# Design review: a minibinder against a mycobacterial STAS domain protein

The target was a STAS domain-containing protein from Mycobacteriaceae: MTPVGTRRLYRPDPTSVGVHEQWGAASAEARRSQDTLVVFVRGEVDAANCGRLADYLERHAAIAENFVVDTSAVDFFAASALAVLHRVDSCCTRGGMTWRLVAGHAVGRVMRLCGTEDLPQAENLEAALHQADSPPVSVVG

The starting design was an 87-residue minibinder: SPEVEKAAREYADYEIVKLENLKRFYKILEEKLKNGKEEKEKLHLAKQQHEVEIMIILKEAPEEEKLALIKKARKGYKKTLEKILNQ

Co-folded model of the target and the binder:
Amino acid sequence: MTPVGTRRLYRPDPTSVGVHEQWGAASAEARRSQDTLVVFVRGEVDAANCGRLADYLERHAAIAENFVVDTSAVDFFAASALAVLHRVDSCCTRGGMTWRLVAGHAVGRVMRLCGTEDLPQAENLEAALHQADSPPVSVVG
Amino acid sequence: SPEVEKAAREYADYEIVKLENLKRFYKILEEKLKNGKEEKEKLHLAKQQHEVEIMIILKEAPEEEKLALIKKARKGYKKTLEKILNQ
Repeated sequence: MTPVGTRRLYRPDPTSVGVHEQWGAASAEARRSQDTLVVFVRGEVDAANCGRLADYLERHAAIAENFVVDTSAVDFFAASALAVLHRVDSCCTRGGMTWRLVAGHAVGRVMRLCGTEDLPQAENLEAALHQADSPPVSVVG
Repeated sequence: SPEVEKAAREYADYEIVKLENLKRFYKILEEKLKNGKEEKEKLHLAKQQHEVEIMIILKEAPEEEKLALIKKARKGYKKTLEKILNQ
């Protein structure tokens, strides 16, 4: 029996697929691809919304077997938001898990200019999914 | 304001980006903003420049001066946005 009306906006999922969330001009949602949980981030990430993005990513990293953050659809990424990526890295390191970042153009540019390219990156989502069982590729600037 | 103070405290607890890189980024953004052509590009450059300016203040300024400097930076950013939107 299917509940009527409210399930489209929020659906708890015991199998760890996250609900879409919107924080100002930024949003994220999560999907599973086999044993990998992928969070897709979109829009403009700045100081006003990056803390909520970090909380979202940490919640999903905590329940992931393999974790990917895909920022390909991010149009703007503030330098202050680099803290989010390093919070995720710290969370994954403490949890003994690996993760991959698909930086996208906007995020990658900020990482290069700020000298913080040492996070585990993949060129695109396909590469990140194939690299789930492999050591991350380091990018040295 | 409480929102500014909260944001300042959150930024100040974070040391990932070195001050020298922020200052270099600021200069790059300043030059790109002067040479920018598209309104959307200029708005993003101005916003990034403002973000970087706040981070520099948080890392470099004496604690008792941070709020005043942040308020001044926000006023300057507002003026920059007005100029871009009126072009």

The binder's third helix lay across target residues F76 to S80, where a loop runs into a helix, and reached the loop carrying the target's E44, D46 and A47. Its second helix faced the target's R109, L113 and C114, while its first touched the target's A47, S80, H86 and T116. All structures and outcomes here were computed, and none was tested by experiment.

## 1. I16H and K32E

With I16H and K32E, the binder was predicted to hold the target more firmly. Binder K32 had sat near the like charge of target R109, and E32 replaced that repulsion with a salt bridge. In helix 1, I16 had rested against the target's H86 and T116, whereas H16 found no steady partner. Binder D13 also gained contact with target L82, and binder E51 lost a hydrogen bond to the backbone of target A47.

The charge reversal seemed the likelier cause, but the pairing left the credit uncertain. Both edits entered the working design.

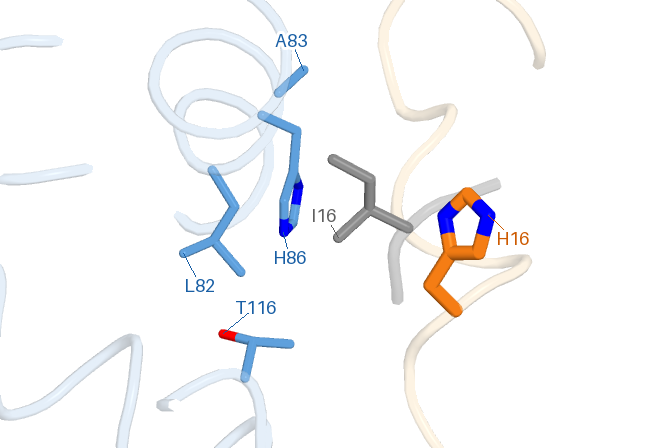
I16H beside target L82, A83, H86 and T116, with the old side chain gray, the new one orange and the target's residues blue. In every panel, a dashed line is a polar contact in that particular model; only those that persist from model to model count as bonds in the text.

## 2. H44K

Against the target, H44K made for a worse predicted binder. In helix 3, H44 had hydrogen-bonded to target E44 and lain against both it and target F76. Lysine kept only the F76 contact, despite a charge complementary to the glutamate. A flexible chain probably suited this spot less well than a ring with a hydrogen-bonding group. H44 stayed.

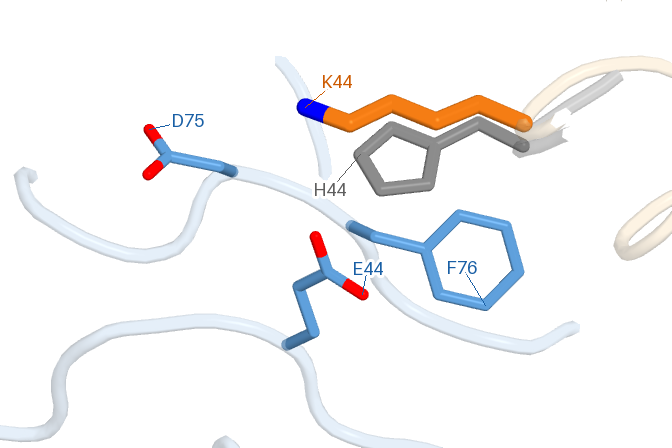
H44K beside target E44, D75 and F76.

## 3. E32K and M55V

The E32K and M55V variant bound the target far worse in the prediction, and could not be placed reliably. The edits removed the glutamate that paired with target R109 and shortened the helix 3 side chain that reached target A79. Renewed repulsion and lost packing may both have contributed. Neither edit was kept.

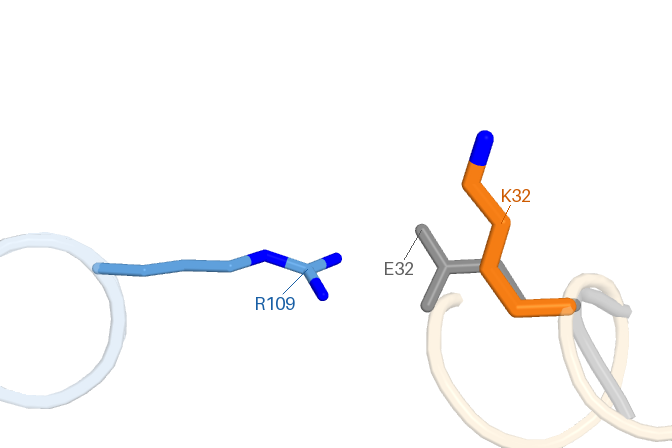
E32K near target R109, with the variant laid onto the earlier design's pose.

## 4. D13V

Between D13V and the working design, predicted binding strongly favored the working design. In helix 1, D13 had touched the target's L82 and A83 and hydrogen-bonded to its H86. Valine met target S80 instead. In helix 3, Q48 lost its hold on target A78 and the A79 backbone, while E51 traded a hydrogen bond to target S80 for one to that backbone. The branched side chain may have unsettled this network, and the edit was dropped.

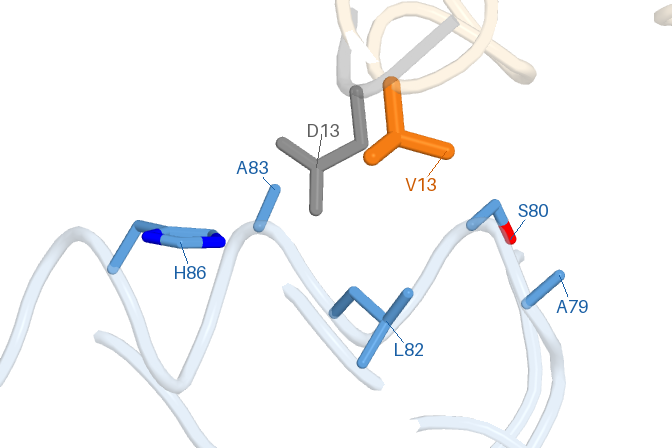
D13V among target A79, S80, L82, A83 and H86.

## 5. F25Y

The F25Y variant was expected to bind about as well as the working design. Either ring, projecting from binder helix 2, covered the target's L113 and C114. The added hydroxyl apparently offered little to this mostly nonpolar patch, and F25 remained.

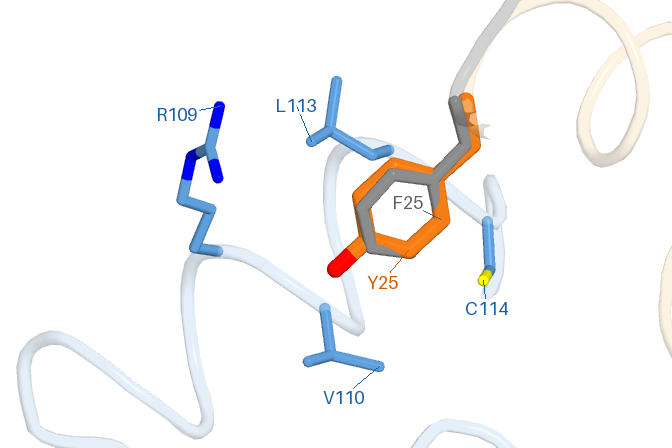
F25Y beside target R109, V110, L113 and C114.

## 6. Q48V

With Q48V, the binder's predicted hold on the target was far weaker. From helix 3, Q48 had lain against the target's F76 and A78 and hydrogen-bonded to the backbone of its F77 and A79. The variant had no dependable binding position, plausibly because valine has neither the reach nor the amide for those bonds. It was set aside.

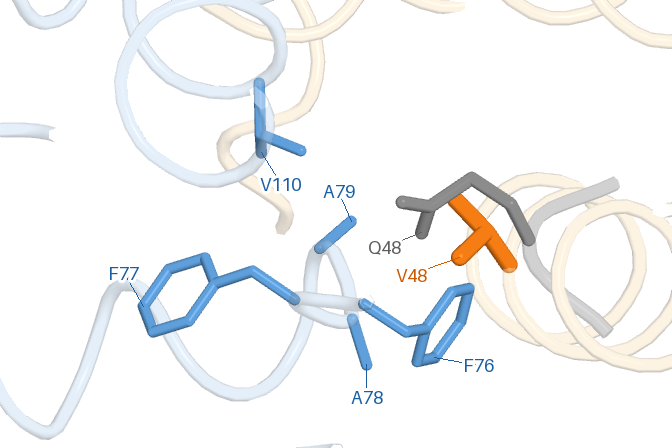
Q48V near target F76 to A79, with the variant laid onto the earlier design's pose.

## 7. Q48S

Q48S made for a far worse predicted binder. Serine still touched target F76, but lost target A78 and the backbone hydrogen bonds. Elsewhere, binder F25 reached target V110 and binder D13 left target L82. Polarity alone seemed insufficient without glutamine's length, and Q48 was retained.

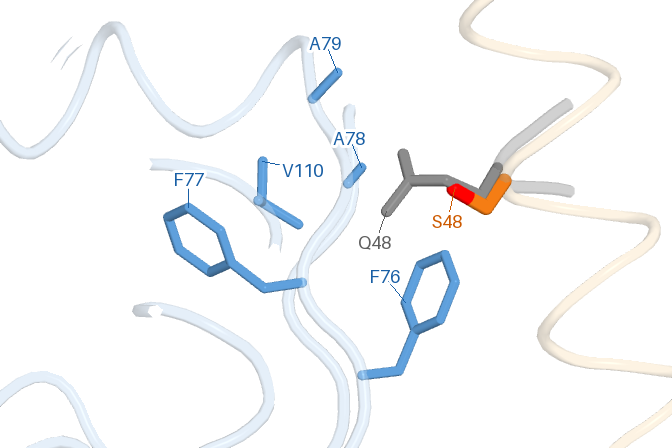
Q48S beside target F76 to A79 and V110.

## 8. Q48Y

The Q48Y variant bound far worse, as modelled. No trustworthy arrangement of the complex emerged, so tyrosine's contacts were unknown. Its large, rigid ring presumably could not meet the target backbone as the slender glutamine had. The working design was unchanged.

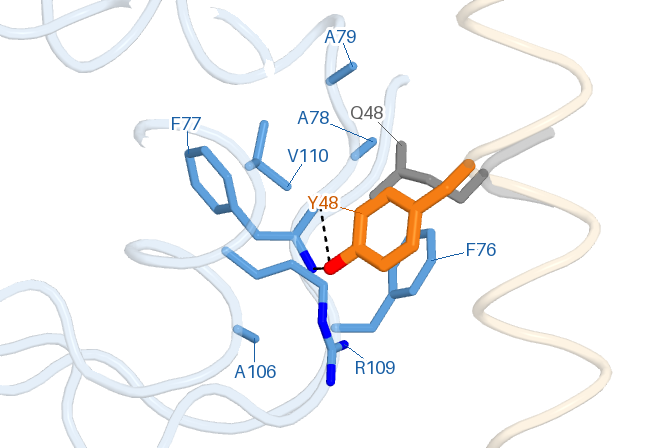
Q48Y with target F76 to A79, A106, R109 and V110.

## 9. Q48Y and E51H

Q48Y with E51H left a large predicted binding advantage to the working design. Binder E51, a helical turn from Q48, had touched target A78 and hydrogen-bonded to the side chain and backbone of target S80. With both residues replaced, the binder's placement was uncertain. Q48Y alone had already been very damaging, so this said little about histidine at position 51. Neither edit was adopted.

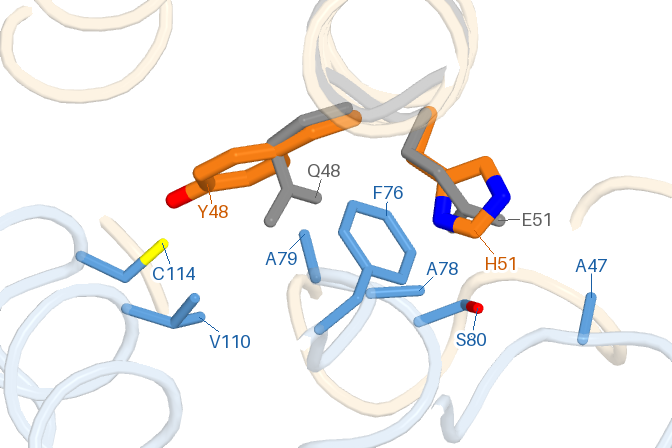
Q48Y and E51H near target A47, F76 and A78 to S80, with the variant laid onto the earlier design's pose.

## 10. E51D

The E51D variant was expected to bind more tightly than the working design. Aspartate preserved the contact with target A78 and the hydrogen bonds to target S80, while adding packing against S80 and a bond to the backbone of target A79. Binder K47 gained a salt bridge to target E44 and binder M55 reached S80, although binder D13 lost target L82.

Backbone NH groups at the start of a helix often welcome a carboxylate, and the shorter side chain probably positioned it better. E51D was carried forward.

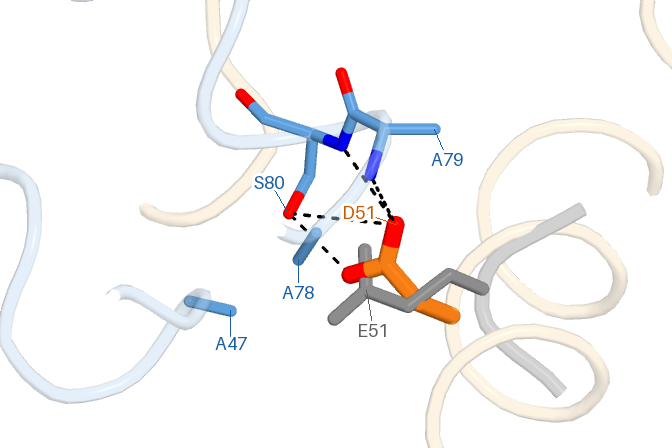
E51D beside target A47, A78, A79 and S80.

## 11. H44Y

With H44Y, the binder was computed to hold the target about as firmly. Tyrosine reproduced histidine's hydrogen bond to target E44 and its packing against the target's E44, D75 and F76. Together with the lysine result, this suggested that the site suited a ring able to form a hydrogen bond. The working design kept H44.

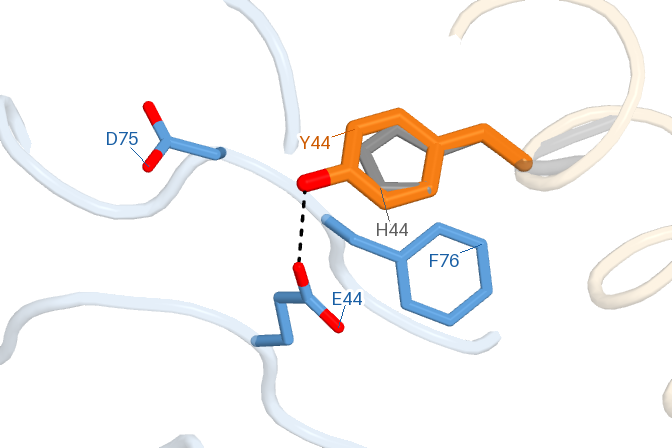
H44Y beside target E44, D75 and F76.

## 12. H16Y

Against the target, H16Y made for an essentially unchanged binder in the prediction. By this stage binder H16 rested against target H86, while tyrosine made no lasting contact. That interaction therefore appeared to contribute little. H16 stayed.

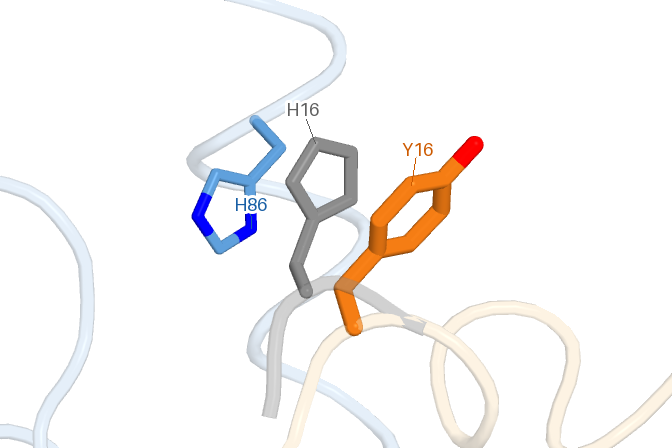
H16Y near target H86.

## 13. V17W and L29F

The V17W and L29F variant bound far worse, according to the prediction. Binder V17, in a loop, had touched target C114, and L29 in helix 2 had only grazed target R109. The binder shifted, placing W17 against the target's L82 and A83 and F29 against its A79. Binder Y11 lost target S80, and binder N21 lost its packing and hydrogen bond with C114. Added bulk may have forced the move, but neither edit could be blamed alone. Both were dropped.

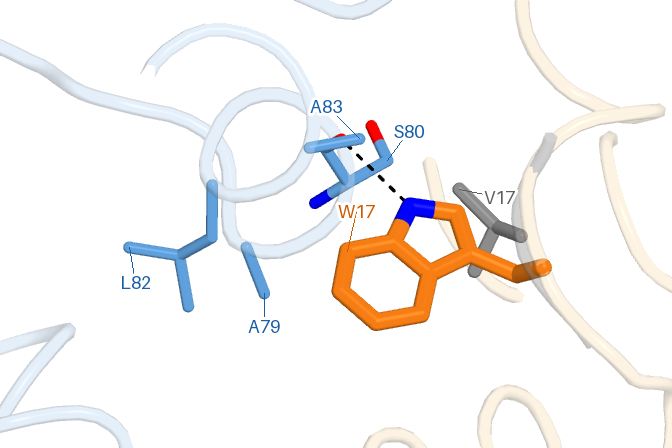
V17W near target A79, S80, L82 and A83, with the old binder laid onto the new pose.

## 14. Y11F

Y11F against the working design was a tie in predicted binding. In helix 1, Y11 had contacted the target's A47 and S80. Phenylalanine kept S80 and exchanged A47 for the target's L82 and A83, while binder E3 and A7 met target A48 and A47, respectively. The rearrangement brought no evident benefit, and Y11 remained.

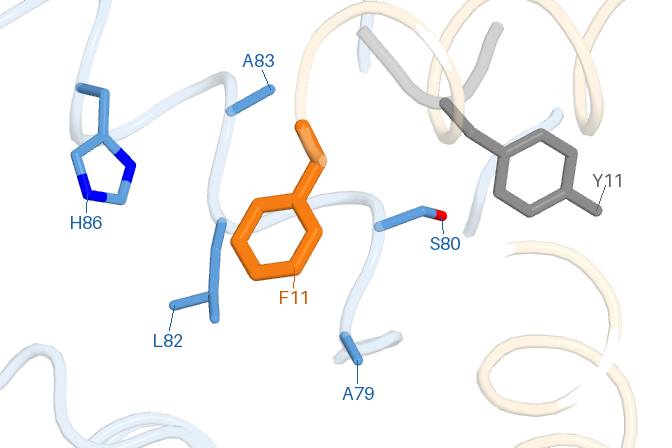
Y11F near target A79, S80, L82, A83 and H86, with the old binder laid onto the new pose.

## 15. D13G

The D13G variant was expected to bind more tightly than the working design. Binder D13 by now only brushed target A83, whereas G13 formed a hydrogen bond from its own backbone to that of target S80. Binder E10 gained contact with target A47 and binder H16 with target A83, though the salt bridge from binder K47 to target E44 disappeared.

Removing the side chain probably let helix 1 approach more closely, a reading consistent with valine's poor showing here. D13G joined the working design.

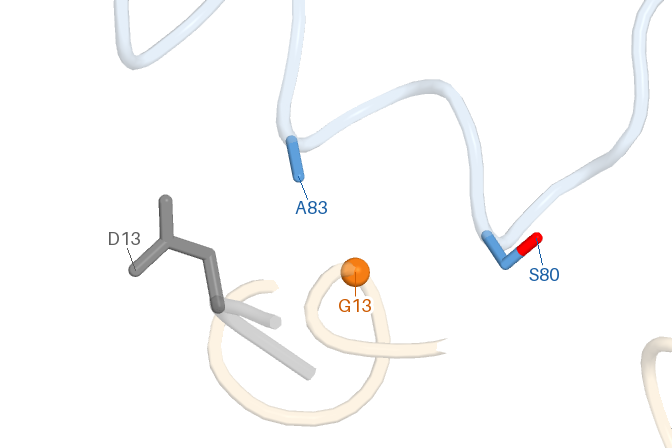
D13G near target S80 and A83, with the old binder laid onto the new pose.

## 16. N21D

With N21D, the modelled binder held the target about as firmly. In helix 2, N21 had touched target C114 and hydrogen-bonded to its backbone. Aspartate merely skimmed the target's L113, C114 and G115. The lost contacts did not explain the tie, unless they had mattered little. N21 was retained.

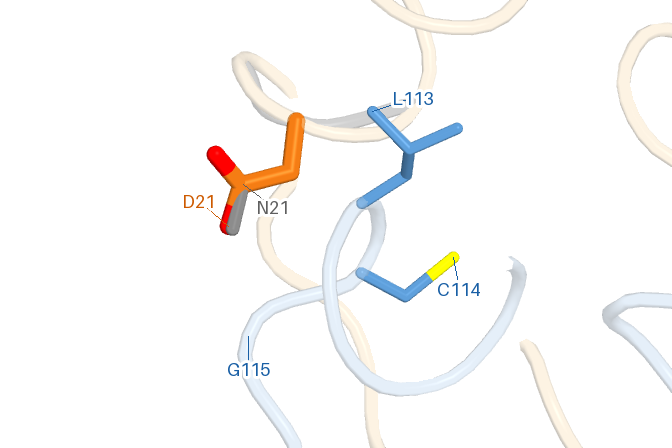
N21D beside target L113, C114 and G115.

## 17. E10F and N21V

E10F and N21V together made for a binder of about the same predicted strength. In helix 1, F10 extended the glutamate's contact with target A47 to target A48. Binder V21 still touched target C114 but lacked the hydrogen bond, and binder K47 regained its salt bridge to target E44. The edits may have been individually neutral or may have offset each other. Neither was kept.

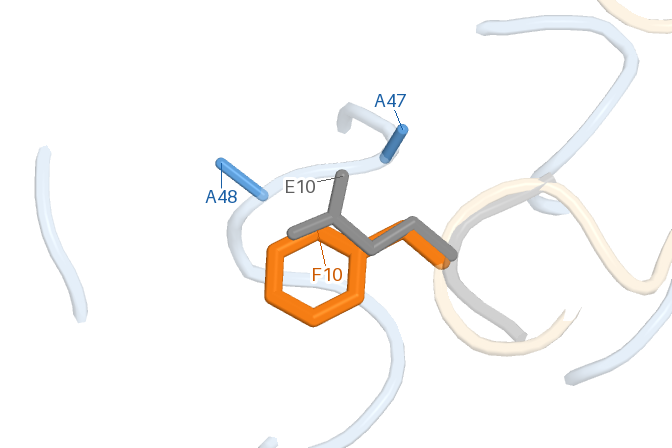
E10F beside target A47 and A48.

## The final design and what the target favored

The best design was variant 15, which carried D13G, I16H, K32E and E51D. It was predicted to bind far better than the start, with a confidently modelled interface.

Its sequence was: SPEVEKAAREYAGYEHVKLENLKRFYKILEEELKNGKEEKEKLHLAKQQHDVEIMIILKEAPEEEKLALIKKARKGYKKTLEKILNQ

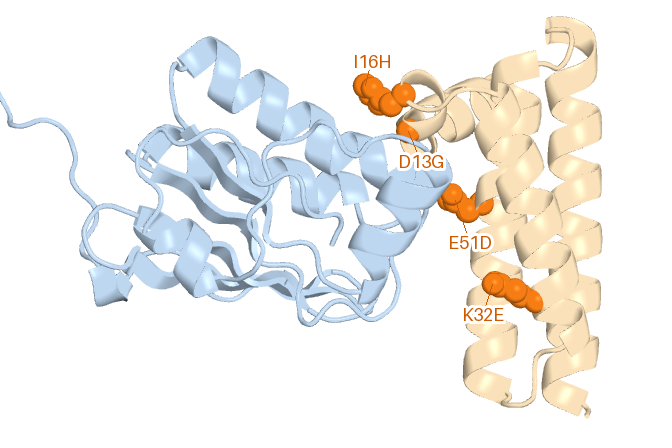
The whole final complex, with the target pale blue, the binder pale orange and the side chains that differ from the start as orange spheres.

The predictions favored an interface built on hydrogen bonds from binder helix 3 to the target backbone between F77 and S80. That meant glutamine at binder position 48, where valine, serine and tyrosine all fared far worse, and aspartate over glutamate at 51. Binder position 44 suited a hydrogen-bonding ring, histidine or tyrosine, better than lysine. Around this core, binder M55 covered target A79 and S80, and binder K40 and K47 formed salt bridges with target D75 and D46, although none of these was varied alone.

On helix 2, the favored designs had an aromatic residue at 25 against target L113 and C114, and glutamate at 32 opposite target R109, the latter supported only by paired edits. On helix 1, the predictions preferred glycine at 13, close to target S80. Binder positions 10, 11, 16 and 21 tolerated the substitutions tried.

The predictions argued most clearly against replacing binder Q48 or putting a branched valine at 13. They also disfavored lysine at 32 combined with valine at 55, and bulky aromatics at 17 and 29 together.